User: The target is a bacterial ribonuclease P protein component: MVRFTFPPSCRIRNRSEYDRVFAAGKSRHTANFRVVIAPAEGDSSRLGLVVSRKVGKAHTRNRVKRLTREWFRLNRHSFISAMDLVVVAKPGAAKLSFNELTLELETVIERWRRDSQSHS

The starting binder is a nanobody: QVQLVESGGGLVQAGGSLRLSCAASGFTVSDYTMAWFRRAPGKEREFVAAILALSGDTFYTDSVKGRFTISRDHAKNTVSLQMNSLRPEDTAVYYCAARQGVFLQRRGEAYTYWGQGTRVTVSA

Folding the sequences together gives this model.
């Protein structure tokens, strides 16, 4: 199938875009991530990643990024509404399998969705 | 090793019923989002039903609502699809699938594990 199902337009790239999400978004914490969620500015959900040296060496950081991008690629059309999502990895993220990462991120996003329905 | 094995397919008259079963090994079914997909002759594989990890919330494609019921049995570690009021258009190979996550997923590429399929034929 087409390998570009995570196109550049679905990536939060520059500092001003990150700053907007951090300023406008709502943070949720898990054991291994801080997840910042804002309504998308366009029709498509976007992903930004923050994986600092606290997470590990370069290959470890690249693995965390790769797993998070793969998760997003598979799930970006399944959000109820388009969102701008910044995922900040904590040190423990280095040890997660894809399935563990999937469950952790989906659980926090589902909780955010339920909270957003209460009074927005 | 994770394995999903479907059973219960066969030939049935329109209006009849069948119960499909999916036996899982290598994981606990209630910890996974379980789904049924089907592929009719000459068509793409399509979503039929899902039961979400943990919560057990169920979802169905519109054409099967009210006729099909997905359920899981923790003791047997199985997921089932009870199919009532069957129609010729329900004729397909039915596949059991699993993913570790709590989102409803209607696209097959989001599912990690798949069974071999069981054939259901509904005659007019």
């Amino acid at each position: 199938m087409v390998r570009f199902t995570f196109p550049p337009s679905c990536r939060i790239r520059n500092r001003s875009e990150y700053d907007r999400v951090f300023a406008a978004g709502k943070s949720r914490h898990t054991a291994n991530f801080r997840v910042v969620i804002a309504p998308a500015e366009g029709d498509s959900s976007r992903l930004g990643l923050v994986v600092s040296r606290k997470v590990g060496k370069a290959h470890t950081r690249n693995r965390v990024k790769r797993l998070t991008r793969e998760w997003f690629r598979l799930n970006r059309h399944s959000f109820i509404s388009a969102m701008d999502l910044v995922v900040v990895a904590k040190p423990g993220a280095a040890k997660l399998s894809f399935n563990e990462l999937t469950l952790e991120l989906e659980t926090v996003i589902e909780r955010w969705r339920r909270d957003s329905q209460s009074h927005s | 090793q994770v394995q999903l094995v479907e059973s219960g397919g066969g030939l049935v008259q329109a209006g009849g019923s069948l119960r499909l079963s999916c036996a899982a090994s290598g994981f606990t079914v209630s910890d996974y989002t379980m789904a049924w997909f089907r592929r009719a002759p000459g068509k793409e594989r399509e979503f039929v039903a899902a039961i979400l990890a943990l919560s057990g919330d169920t979802f169905y494609t519109d054409s099967v609502k009210g006729r099909f019921t997905i359920s899981r049995d923790h003791a047997k570690n199985t997921v089932s699809l009870q199919m009532n009021s069957l129609r010729p258009e329900d004729t397909a190979v039915y596949y059991c699938a699993a993913r570790q996550g709590v989102f409803l997923q209607r696209r097959g590429e989001a599912y990690t594990y798949w069974g071999q399929g069981t054939r259901v034929t509904v005659s007019a």

Where do they meet?

Expert: Every structure and outcome here is a computed prediction, with no binding measurements behind it. Numbering runs sequentially along each chain rather than by an antibody scheme.

The nanobody lays its CDR3 loop against a mostly helical surface. Binder R99 forms a salt bridge with target E106, which also takes backbone hydrogen bonds from binder V102 and F103. The F103 ring rests among target N75, F79, E106 and I109. Binder Q100 lies against target N99, and binder Q105 hydrogen-bonds to target N75 and S78.

User: What does the substitution Q105Y do to the binder?

Expert: It brings a large predicted loss. Glutamine bonds to target N75 and S78, whereas the tyrosine variant cannot be placed reliably on the target. The ring may be too bulky for this polar spot.

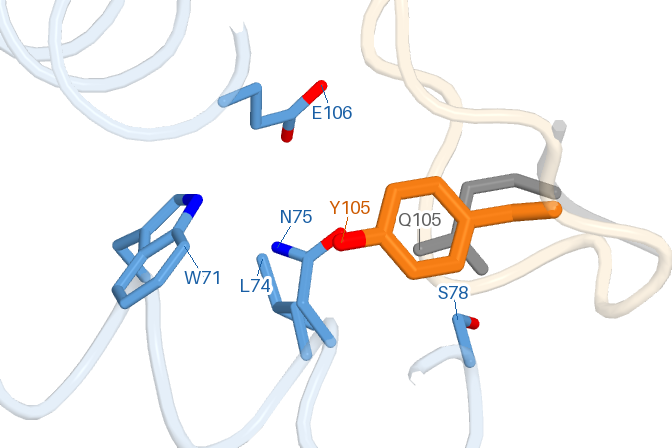
Q105Y is laid onto the earlier design's pose, with the old side chain gray, the new one orange, and target W71, L74, N75, S78 and E106 blue. The close-ups each come from a single predicted structure, whose polar contacts are dashed; the text counts only contacts that most of the models share.

User: And Q105N?

Expert: The calculation favors it, and this variant becomes the working design. Asparagine, one carbon shorter, keeps the hydrogen bond to target N75 and trades the one to S78 for one to the backbone of L74. A shorter amide may fit more comfortably against this helix.

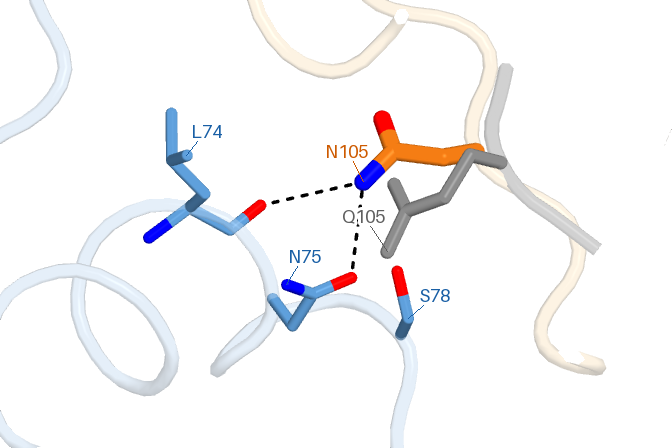
Q105N is shown with target L74, N75 and S78.

User: What about E109I, further along CDR3?

Expert: It is predicted to diminish binding. Binder E109 sits near the like charge of target E70, but forms a salt bridge with R73 and leans on L74. Isoleucine instead touches target V2 and F4, which apparently does not make up for the lost contacts.

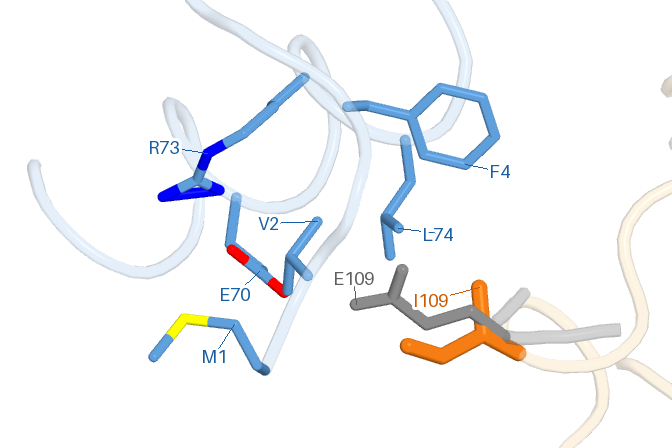
E109I is shown with target M1, V2, F4, E70, R73 and L74.

User: How does T112L fare?

Expert: The result is a predicted loss. This CDR3 threonine hydrogen-bonds to target N99, while leucine, lacking a hydroxyl, only grazes it. Binder F103 also loses contact with target N75.

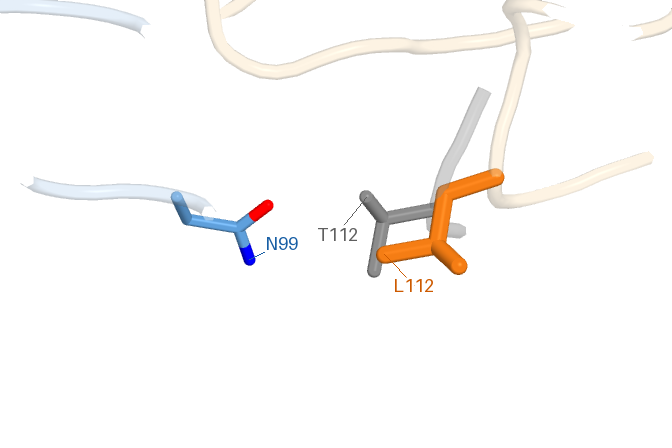
T112L is shown beside target N99.

User: Does L104I make a difference?

Expert: It is disfavored by the calculation. The backbone of binder L104 hydrogen-bonds to target S78, but isoleucine makes no lasting contact. Binder R107 shifts its packing from target F4 to H77, and binder E109 loses target R73 and L74. Branching next to the backbone may reshape the loop.

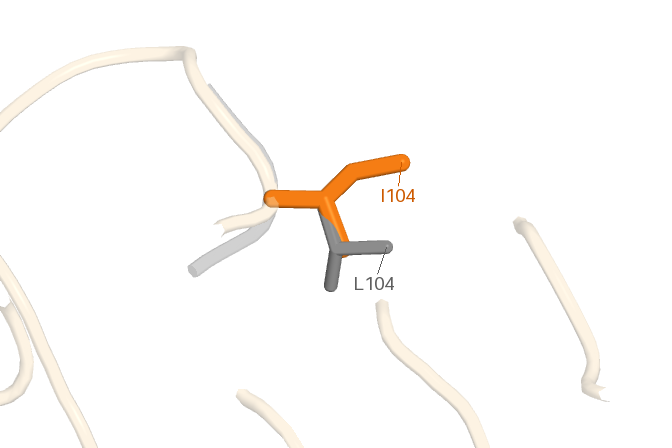
L104I is shown with no target residue close enough to be drawn.

User: What happens with A53L, in CDR2?

Expert: This gives a predicted gain and joins Q105N in the working design. Alanine has no consistent contact with the target, while leucine just brushes target L103. A little hydrophobic contact may help, though so light a touch hardly explains the result.

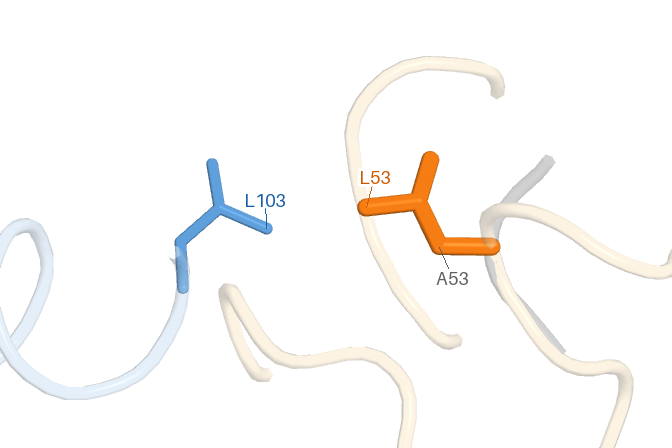
A53L is shown beside target L103.

User: How about N105H?

Expert: Histidine is predicted to diminish binding. It lies against target N75 and keeps that hydrogen bond, but drops the one to the L74 backbone. Binder V102 also loses target E110, and binder F103 and L104 lose target S78, suggesting that the ring displaces its neighbors.

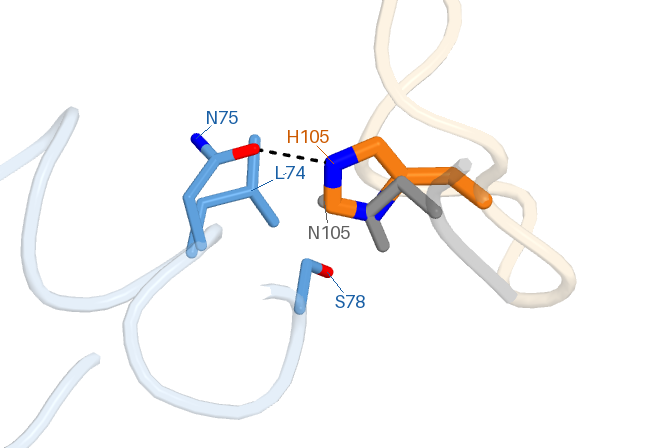
N105H is shown with target L74, N75 and S78.

User: And V102L, in CDR3?

Expert: The calculation strongly disfavors it. Valine sits against target E106 and E110, with a backbone hydrogen bond to E106. Leucine keeps all of this and also reaches target L103 and T107, so the contacts do not explain the loss. Crowding against the helix is one possibility.

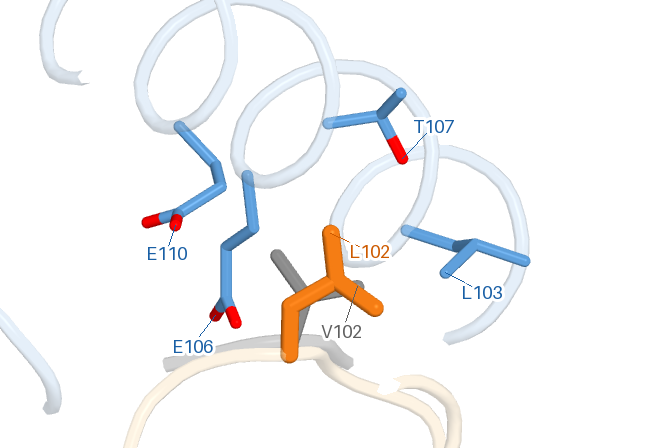
V102L is shown with target L103, E106, T107 and E110.

User: What if N105Q puts glutamine back?

Expert: That is a predicted loss. Glutamine here makes both of asparagine's hydrogen bonds and adds one to target S78, while binder F103 loses its contact with S78. The bond to the target L74 backbone therefore cannot alone explain asparagine's advantage, and side-chain length may matter more.

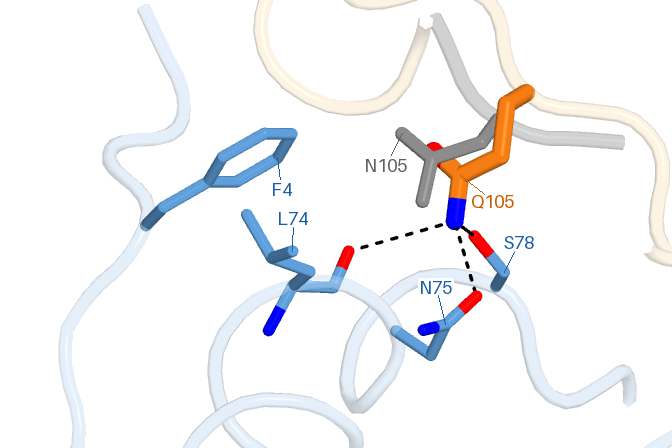
N105Q is shown with target F4, L74, N75 and S78.

User: What does Q100P do?

Expert: It is predicted to boost binding, so the working design now carries Q100P with A53L and Q105N. Proline keeps glutamine's contact with target N99 and adds target T102, while binder Y113 gains a hydrogen bond to N99. Its ring restricts the backbone and may steady CDR3 in a suitable shape.

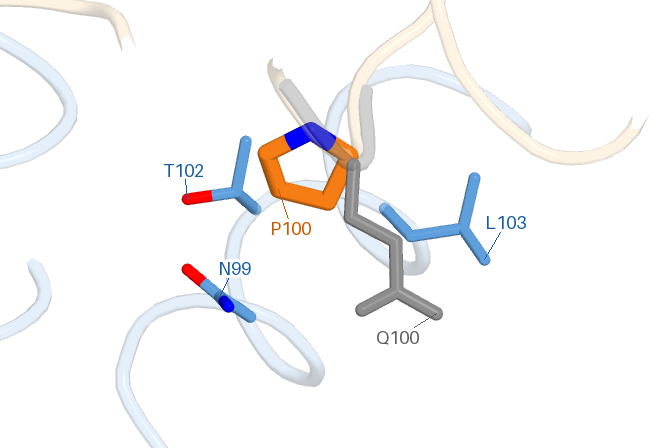
Q100P is shown with target N99, T102 and L103.

User: How does N105Y do in this background?

Expert: The predicted loss is large. Asparagine's bonds to target L74 and N75 give way to a complex with no dependable arrangement. This echoes the earlier tyrosine variant and again suggests too much bulk.

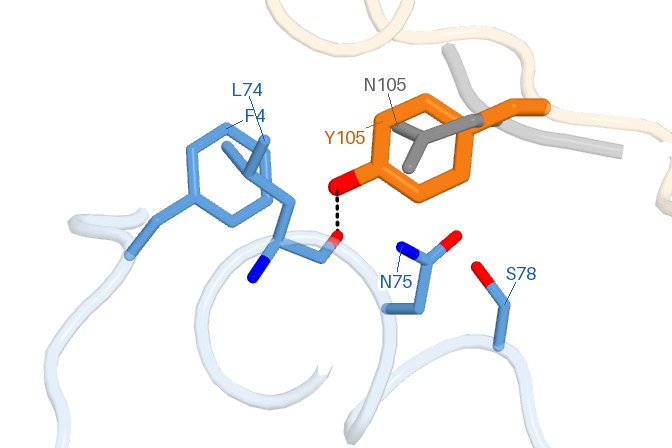
N105Y is shown with target F4, L74, N75 and S78.

User: And V102Y?

Expert: It is predicted to diminish binding sharply. Valine nestles against target E106 and E110, but with tyrosine no convincing binding position emerges. Together with the leucine variant, this suggests limited room at this position.

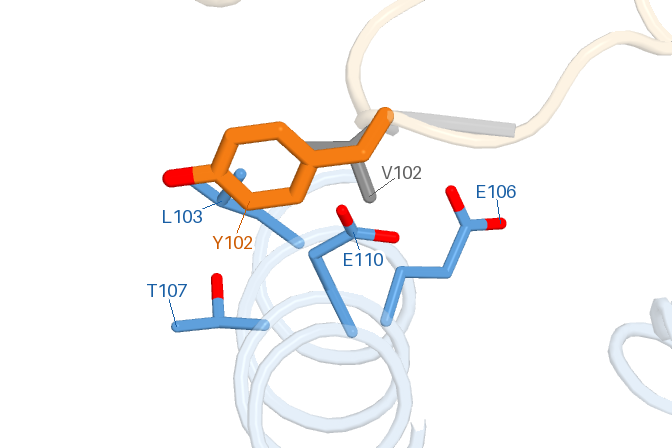
V102Y is shown with target L103, E106, T107 and E110.

User: What about N105S?

Expert: Serine is strongly disfavored by the calculation. It loses the hydrogen bonds to target L74 and N75 and only skims S78. Binder E109 also leaves target E70, R73 and L74 for F4. Serine is probably too short to reach asparagine's partners.

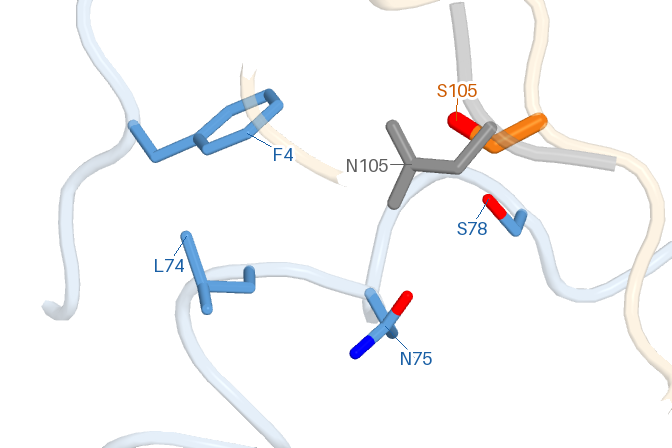
N105S is shown with target F4, L74, N75 and S78.

User: How does R99P, at the base of CDR3, turn out?

Expert: It produces a large predicted loss. In the working design, arginine hydrogen-bonds to target N75 and pairs with the charge of E106. Proline's side chain can do neither, and the variant's placement is uncertain. A second proline beside binder P100 might also distort the loop.

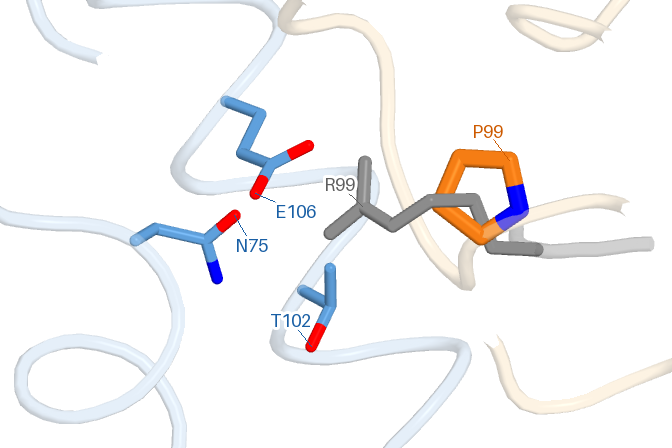
R99P is shown with target N75, T102 and E106.

User: What does N105Q do with P100 present?

Expert: The calculation again disfavors it. Glutamine keeps the bonds to target L74 and N75 and adds S78, but binder F103 and L104 both lose their contacts with S78. The longer side chain may gain its extra bond at its neighbors' expense.

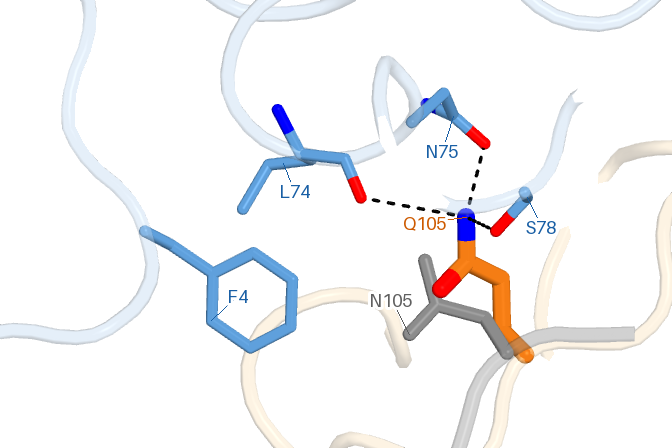
N105Q is shown near target F4, L74, N75 and S78.

User: And N105H with P100 present?

Expert: A predicted loss follows, and asparagine stays. Histidine holds target N75 but not the L74 backbone. Binder L104 loses its bond to target S78, and binder E109 moves from target E70 and R73 toward F4, giving up its salt bridge. Once more, the ring seems to unsettle the loop.

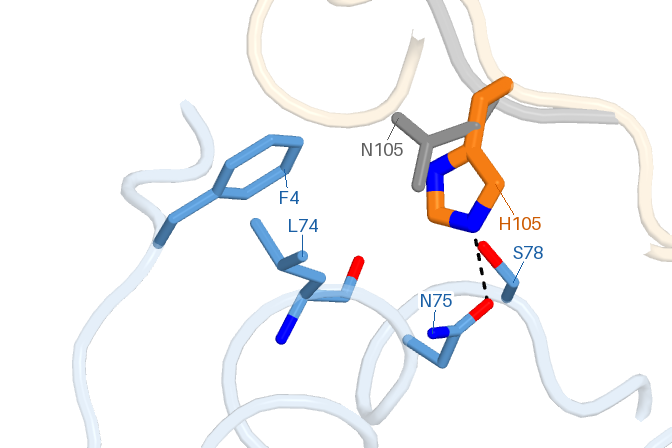
N105H is shown near target F4, L74, N75 and S78.

User: Which design ranks highest overall?

Expert: The variant with A53L, Q100P and Q105N, which shows a large predicted gain over the start, although its modelled interface is only moderately confident. Its sequence is: QVQLVESGGGLVQAGGSLRLSCAASGFTVSDYTMAWFRRAPGKEREFVAAILLLSGDTFYTDSVKGRFTISRDHAKNTVSLQMNSLRPEDTAVYYCAARPGVFLNRRGEAYTYWGQGTRVTVSA

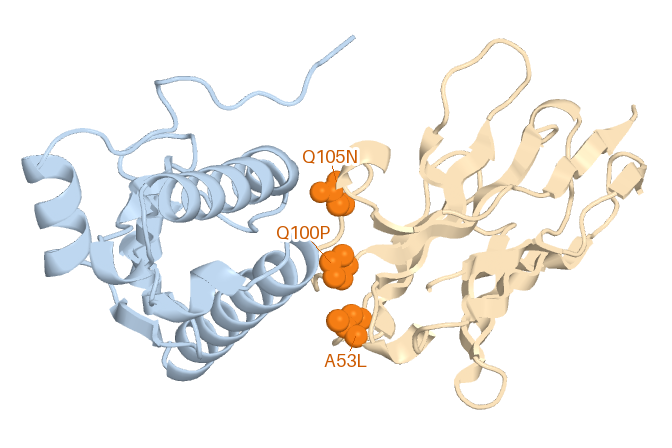
The final complex has the target in pale blue and the binder in pale orange, with the side chains from A53L, Q100P and Q105N as orange spheres.

User: What does this target want from a binder?

Expert: The predictions favor a CDR3 that engages both target E106 and the stretch from L74 to S78. On the binder, that means arginine at 99 for the salt bridge, compact valine at 102, and leucine rather than isoleucine at 104. Binder F103 spans both patches, though no variant tests it. At 105, asparagine's short amide outranks the smaller, longer and aromatic alternatives tried.

Around this core, the calculation prefers proline at binder position 100, leucine at 53, glutamate at 109 facing target R73, and threonine at 112 facing target N99. It disfavors added bulk at 102 or 105, proline at 99, and hydrophobic replacements at 109 or 112. Extra contacts alone do not ensure a predicted gain, and a side chain appears to do best when it also leaves its neighbors' contacts intact.